Designing a minibinder against a BrnT family toxin

The target is a BrnT family toxin, with the sequence: MEFEWNLEKARKNFNKHKVSFQEAATVFNDPLSLTFPDPDHSIGESRYIIIGISSLGQVLVIAHTERRTNIRIISARKATPKERRFYEQETE

The starting minibinder has the sequence: SRSDEEIMRDMRRTYRRAVRDLSDPEKVAARIARMAALLVEAGGSPEVRKLYDSMMNVIAPILANQ

The two are predicted to dock like this:
């Protein structure tokens, strides 16, 4: 699994949300991460939202697309309390 | 004895609780011990071992950074 991103977007995202895209990439190792399609932004490419826990112990919400063999990270932020509770609930 | 599916469901629940309680070392240790016990209960199931390993690959770096 390989990742890519625009460096300027990563800088802006960090300034705004205090989450690096390097940290965001670690969420994709979370076996209980939840992935949802984002149809409002999927024109021309498939865009997704993933929620999961990072290597720093933070629950993050990440927008990404799949590009051939890579995952392109678009944005990343900490989950809100409501989103964190959703991730922490048993959904089986 | 329980099926692999039932064991994995319990393991996923335990993992979510560990993630919830990351700031409490005694609770995290108890959750990890529970996950290890579930792996033992599974009796060598490759599917359960794979799940356990993927979960520990997430938790271990978090604990190392504390």
């Amino acid at each position: 699994m390989e990742f890519e991103w625009n460096l300027e977007k990563a800088r802006k995202n960090f300034n705004k949300h205090k989450v690096s895209f390097q940290e965001a990439a670690t969420v994709f190792n979370d076996p209980l991460s939840l992935t949802f399609p984002d149809p409002d932004h999927s024109i021309g490419e498939s865009r997704y939202i993933i929620i999961g826990i990072s290597s720093l112990g933070q629950v993050l919400v990440i927008a990404h697309t799949e590009r051939r063999t890579n995952i392109r990270i678009i944005s990343a932020r900490k989950a809100t309390p409501k989103e964190r509770r959703f991730y922490e609930q048993e959904t089986e | 004895s329980r099926s692999d599916e039932e064991i994995m469901r319990d393991m996923r629940r335990t993992y979510r609780r560990a993630v919830r309680d990351l700031s409490d070392p005694e609770k995290v240790a108890a959750r990890i011990a529970r996950m290890a016990a579930l792996l033992v209960e599974a009796g060598g199931s490759p599917e359960v071992r794979k799940l356990y390993d993927s979960m520990m690959n997430v938790i271990a770096p978090i604990l190392a950074n504390q």

All structures and binding outcomes here are computed predictions, not laboratory measurements.

Trial 1 makes the replacement Arg16Asp, which scores far below the starting design. In the binder's first helix, Arg16 rests against target Leu32 and hydrogen-bonds to the backbone of target Gln89. With aspartate, no reliable bound arrangement emerges. Its short side chain probably cannot reach these partners, and it brings a negative charge toward an acidic stretch of the target.

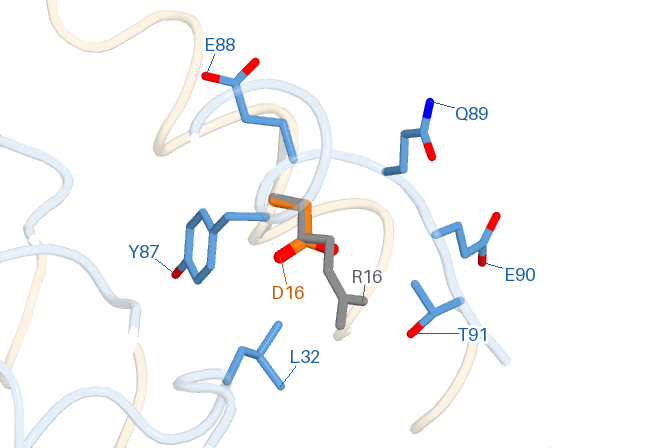
Arg16Asp laid onto the earlier pose near target Leu32 and Gln89, with the old side chain gray, the new one orange and target residues blue. Dashes in these pictures mark polar contacts in a single prediction; some don't hold up in repeat predictions, and the text doesn't count them.

Trial 2 tests Ser54Thr, and the variant is predicted to bind much worse than the running best, still the starting design. Ser54, in the binder's third helix, lies against target Pro31. Threonine adds only a methyl group, yet the binder's placement becomes uncertain, suggesting little room for branching there.

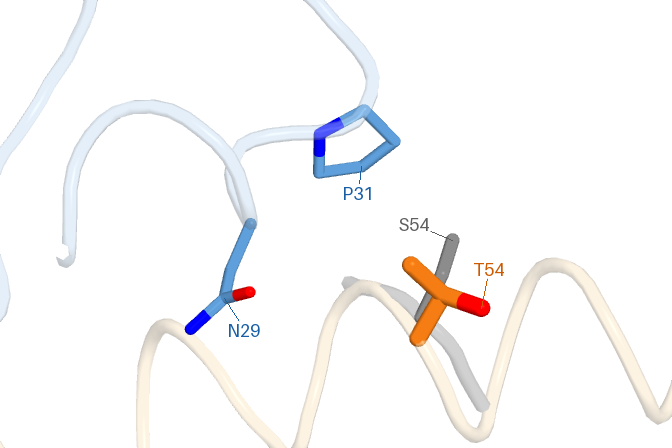
Ser54Thr beside target Asn29 and Pro31.

Trial 3 combines Arg12Tyr and Tyr15Asn, and scores far below the running best. From the first helix, binder Arg12 touches target Leu32 and forms a salt bridge with target Glu92, while binder Tyr15 hydrogen-bonds to target Asp30 and covers Pro31 and Leu32. The variant has no dependable docked position. Losing either the charge at position 12 or the ring at position 15 could be responsible.

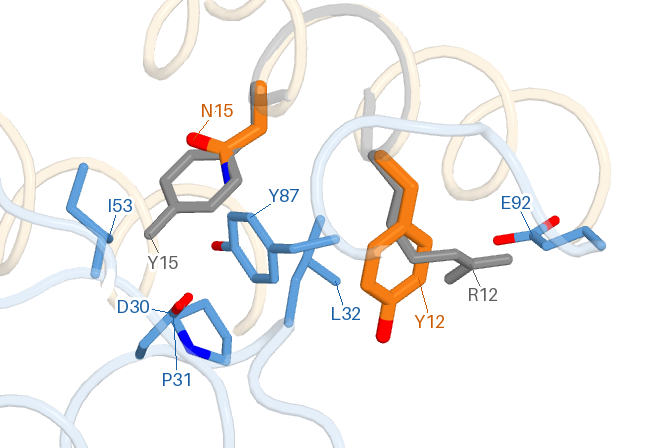
Arg12Tyr and Tyr15Asn laid onto the earlier pose, with target Asp30, Pro31, Leu32 and Glu92.

In trial 4, Tyr15Leu alone is expected to hurt binding. Leucine is hydrophobic, but it has no hydroxyl to offer target Asp30 and no flat ring to lay over Pro31 and Leu32. The complex becomes uncertain, which suggests that a nonpolar side chain is not enough here.

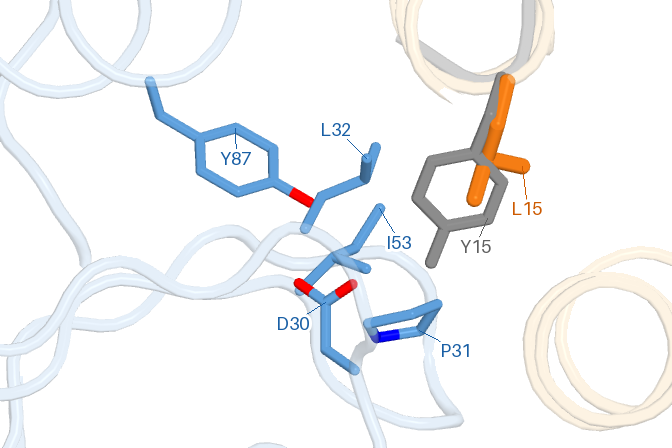
Tyr15Leu with target Asp30, Pro31 and Leu32.

Trial 5 pairs Val19Asp with Met55Ile, and is predicted to diminish binding sharply. Binder Val19, in the first helix, meets target Ile53, and binder Met55, in the third, meets target Leu32. The variant cannot be placed with confidence. Burying a charge against isoleucine is a plausible cost, though the new branching at position 55 may also contribute.

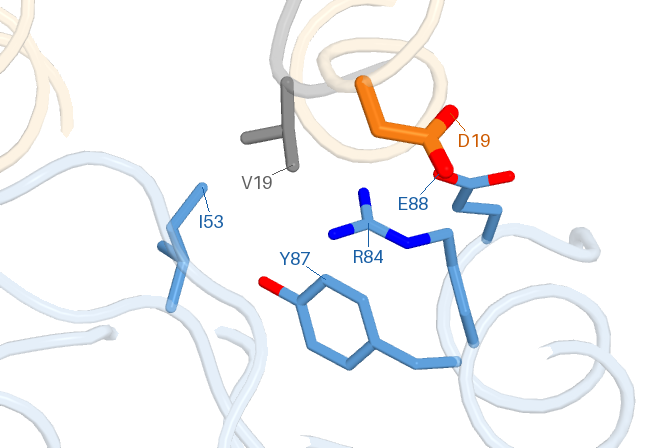
Val19Asp laid onto the earlier pose, near target Ile53, Tyr87 and Glu88.

Trial 6, Val58Ile, scores far below the running best. Binder Val58 sits in the third helix against target Asn29, and with isoleucine no convincing complex forms. Since the two side chains differ by a single carbon, the likely problem is a snug fit.

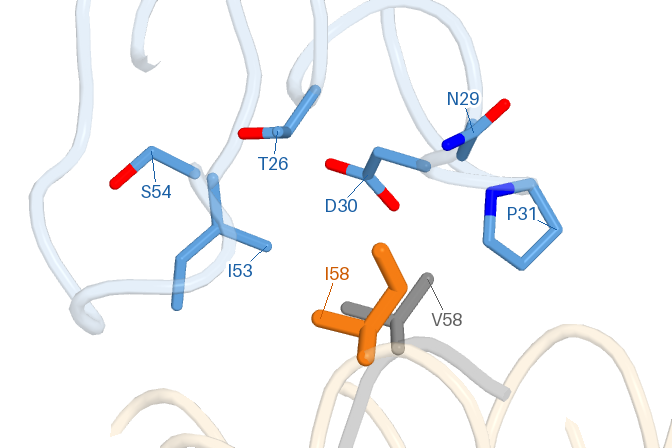
Val58Ile near target Asn29, Asp30 and Pro31.

Trial 7 introduces Met55Leu, which is expected to hurt binding greatly. Methionine reaches target Leu32 with a flexible, unbranched chain, whereas the leucine variant has no well-defined position on the target. As with the isoleucine tried earlier, a shorter, branched shape may fit poorly.

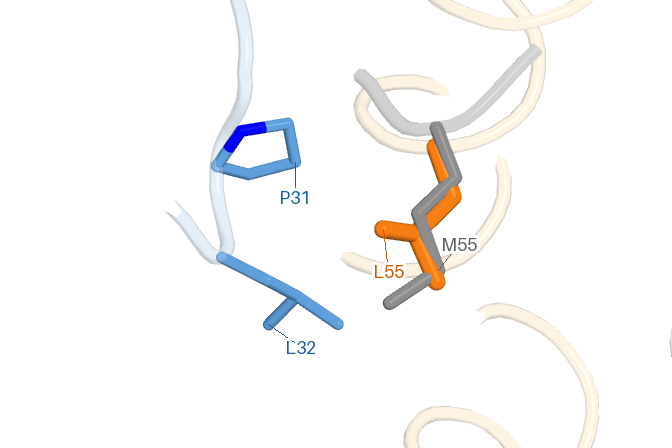
Met55Leu beside target Pro31 and Leu32.

With Arg9Gly and Leu51Phe, trial 8 is predicted to bind far worse. Binder Arg9 forms a salt bridge with target Glu92, and binder Leu51 only grazes target Pro31. The new contacts are too uncertain to read. Glycine may loosen the first helix, or phenylalanine may crowd the third.

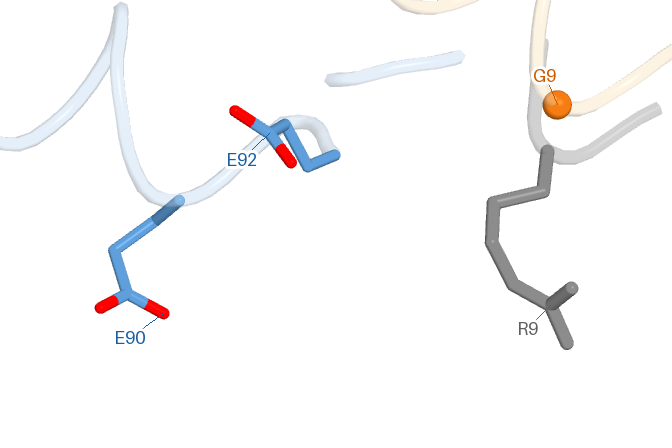
Arg9Gly with target Glu90 and Glu92.

Trial 9 makes the replacement Ala36Gly, which scores far above the starting design. Position 36 lies in the binder's second helix, and neither residue keeps a steady hold on the target, so contacts do not explain the gain. Removing the methyl group might let the helices settle differently. This variant becomes the running best, and Gly36 is carried forward.

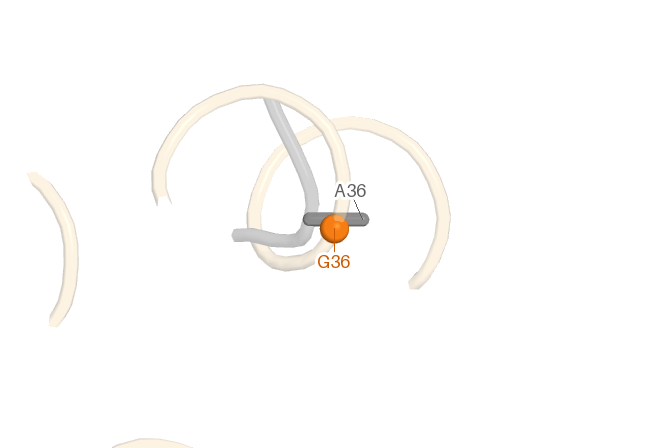
Ala36Gly, with no target residue close enough to draw.

Trial 10 combines Arg20Pro and Leu22Ile, and is predicted to bind much worse than the new running best. Binder Arg20 lies against target Glu88, and binder Leu22, in the following loop, against target Gly57. The variant finds no reliable position. Proline lacks a backbone amide hydrogen and may disrupt the first helix, but its effect cannot be separated from that of isoleucine.

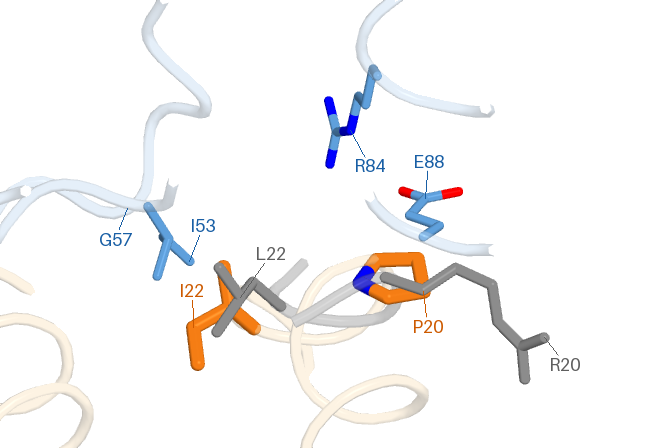
Arg20Pro and Leu22Ile near target Ile53, Gly57 and Glu88.

In trial 11, Ser54Ile and Met55Arg together are predicted to diminish binding greatly. The original residues meet target Pro31 and Leu32, while the variant's docking is doubtful. Isoleucine may crowd the proline, as threonine seems to, and arginine brings a charge to a nonpolar patch.

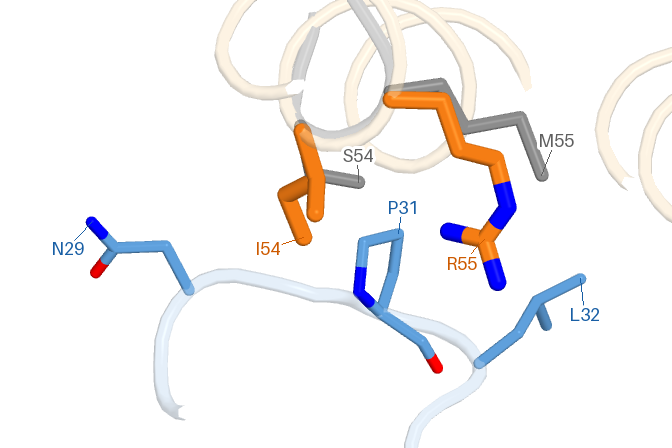
Ser54Ile and Met55Arg laid onto the earlier pose, with target Asn29, Pro31 and Leu32.

Trial 12 tests Tyr15Met and scores far below the running best. Methionine still touches target Leu32 but loses the hydrogen bond to Asp30 and the contact with Pro31. Elsewhere, binder Val19 gains contact with target Tyr87, and binder Arg13 loses its salt bridge to target Glu90. Taken with the leucine variant, this suggests that tyrosine's combination of ring and hydroxyl matters.

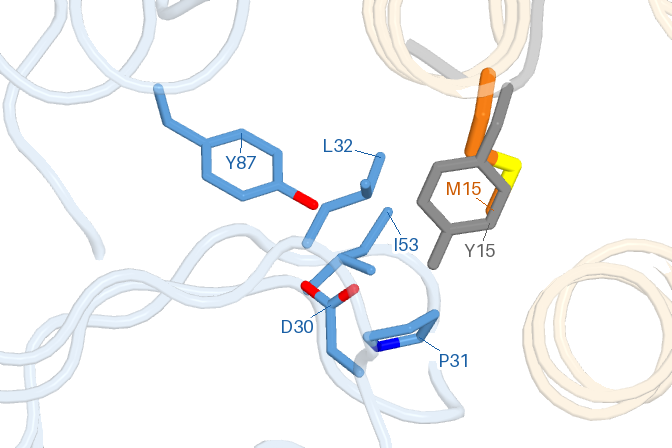
Tyr15Met with target Asp30, Pro31, Leu32 and Tyr87.

Trial 13 pairs Met35Leu with Ala60Asn, and is predicted to boost binding. These positions, in the binder's second and third helices, make no lasting target contact before or after. Binder Tyr15 now also presses against target Asp30, while binder Arg13 loses its salt bridge to target Glu90 and binder Met55 leaves target Leu32. The benefit seems indirect and cannot be assigned to either replacement. Both join the running best.

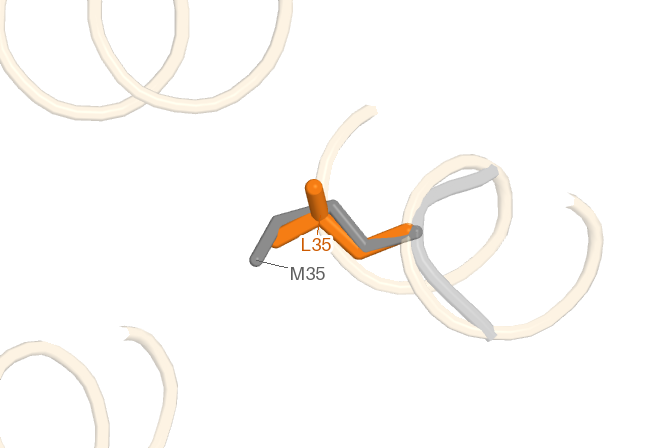
Met35Leu, with no target residue near enough to show.

Trial 14, with Arg13Gln and Leu51Lys, scores far below the running best. Binder Arg13 now only brushes target Glu92, and glutamine has no steady partner. At position 51, lysine grazes target Pro31 just as leucine does. Such small contact changes do not explain the drop, although lysine might disturb the binder's own packing.

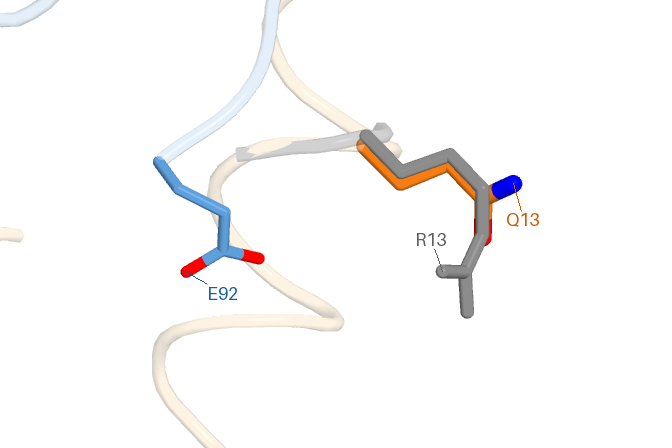
Arg13Gln near target Glu92.

Trial 15 brings Arg9His and Ser54Val, a pair expected to hurt binding badly. Histidine stays against target Glu92 but loses the salt bridge, and valine still meets target Pro31. Valine branches close to the backbone, like the threonine and isoleucine tried there, so crowding is plausible, though neither replacement is isolated.

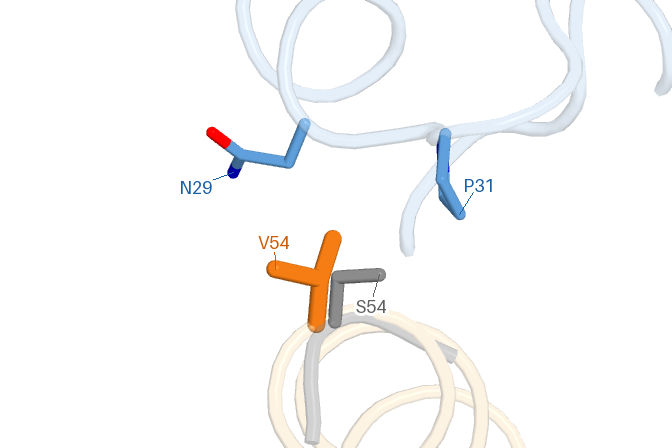
Ser54Val beside target Asn29 and Pro31.

In trial 16, the Pro61Gln variant is predicted to bind better. Binder Pro61 hardly reaches target Ser55, whereas glutamine settles against it. The longer polar side chain probably suits a serine neighbor, and removing proline may also steady the third helix. Gln61 is kept in the running best.

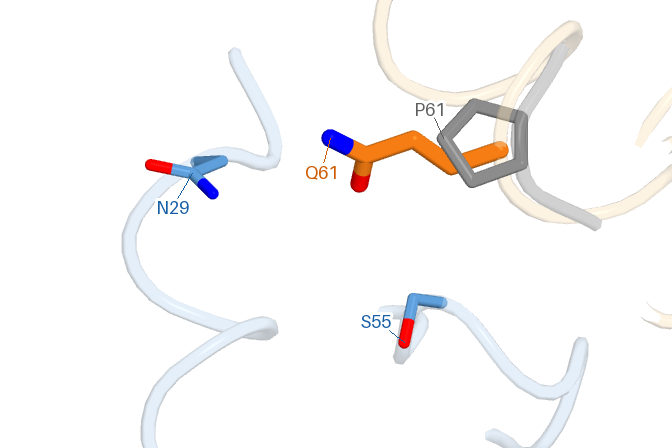
Pro61Gln with target Asn29 and Ser55.

Trial 17, Arg13Lys, scores about level with the running best. In that design arginine lies against target Glu90, and lysine shifts to target Glu92. One flexible, positive side chain apparently serves as well as another near this acidic tail. Binder Arg13 stays.

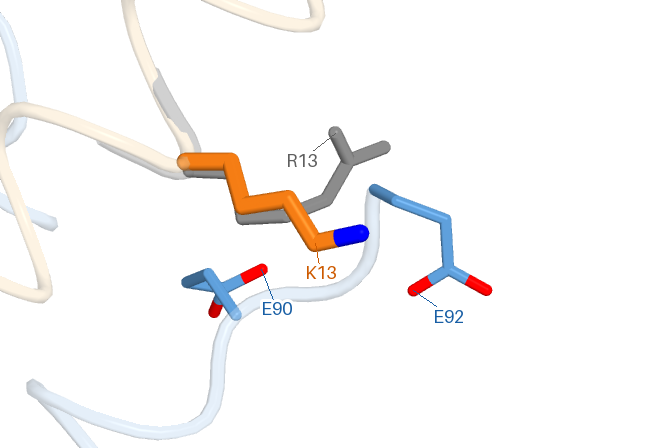
Arg13Lys with target Glu90 and Glu92.

Trial 18 tests Arg9Asn, which leaves predicted binding about unchanged. Binder Arg9 by now touches target Glu92 without a salt bridge, and asparagine has no steady target contact. That touch therefore seems dispensable in this design. The running best retains Arg9.

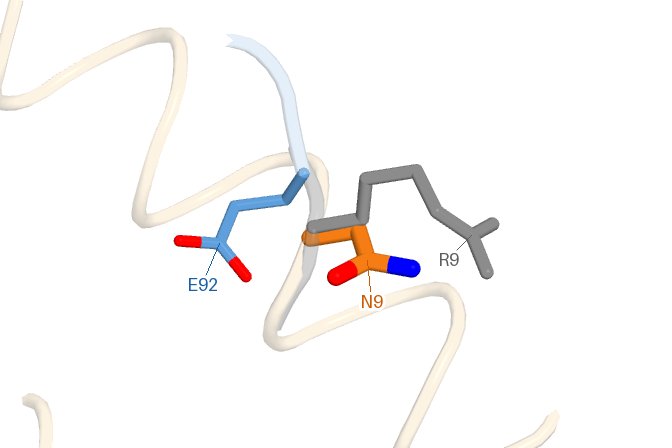
Arg9Asn near target Glu92.

The overall best design comes from trial 16. It carries Met35Leu, Ala36Gly, Ala60Asn and Pro61Gln, scores far above the start, and has a confidently predicted interface.

Its sequence is: SRSDEEIMRDMRRTYRRAVRDLSDPEKVAARIARLGALLVEAGGSPEVRKLYDSMMNVINQILANQ

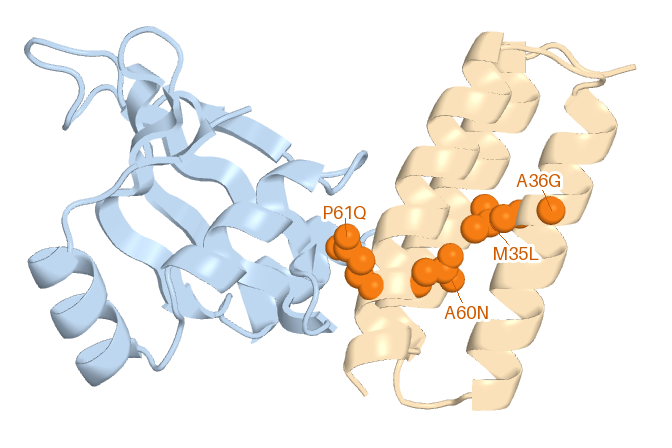
The whole final complex, with the target pale blue, the binder pale orange and side chains that differ from the start as orange spheres.

The predictions favor a binder whose first and third helices cover the target from Asn29 to Leu32 and from Ile53 to Gly57. Binder position 15 needs tyrosine, which hydrogen-bonds to target Asp30 and covers Pro31 and Leu32. Small side chains suit binder Ser54 and Val58, where even one added carbon is predicted to hurt. Nonpolar binder Val19, Leu22 and Ile62 lie along the target stretch from Ile53 to Gly57, while polar binder Gln61 and Asn65 engage target Ser55.

Toward the target's acidic tail, the predictions favor positive side chains: binder Arg17 forms a salt bridge with target Glu90, binder Arg20 meets target Glu88, and binder Arg12 and Arg16 rest on target Leu32. Position 13 accepts lysine and position 9 accepts asparagine. Away from the interface, binder Gly36 is favored, as are Leu35 and Asn60 together.

The predictions argue against aspartate at binder position 16, giving up Tyr15, branched side chains at 54 or 55, and extra bulk at 58. Less certainly, because these changes appear only in paired replacements, the predictions also disfavor charge at 19 or 55, proline at 20, and replacing Leu51.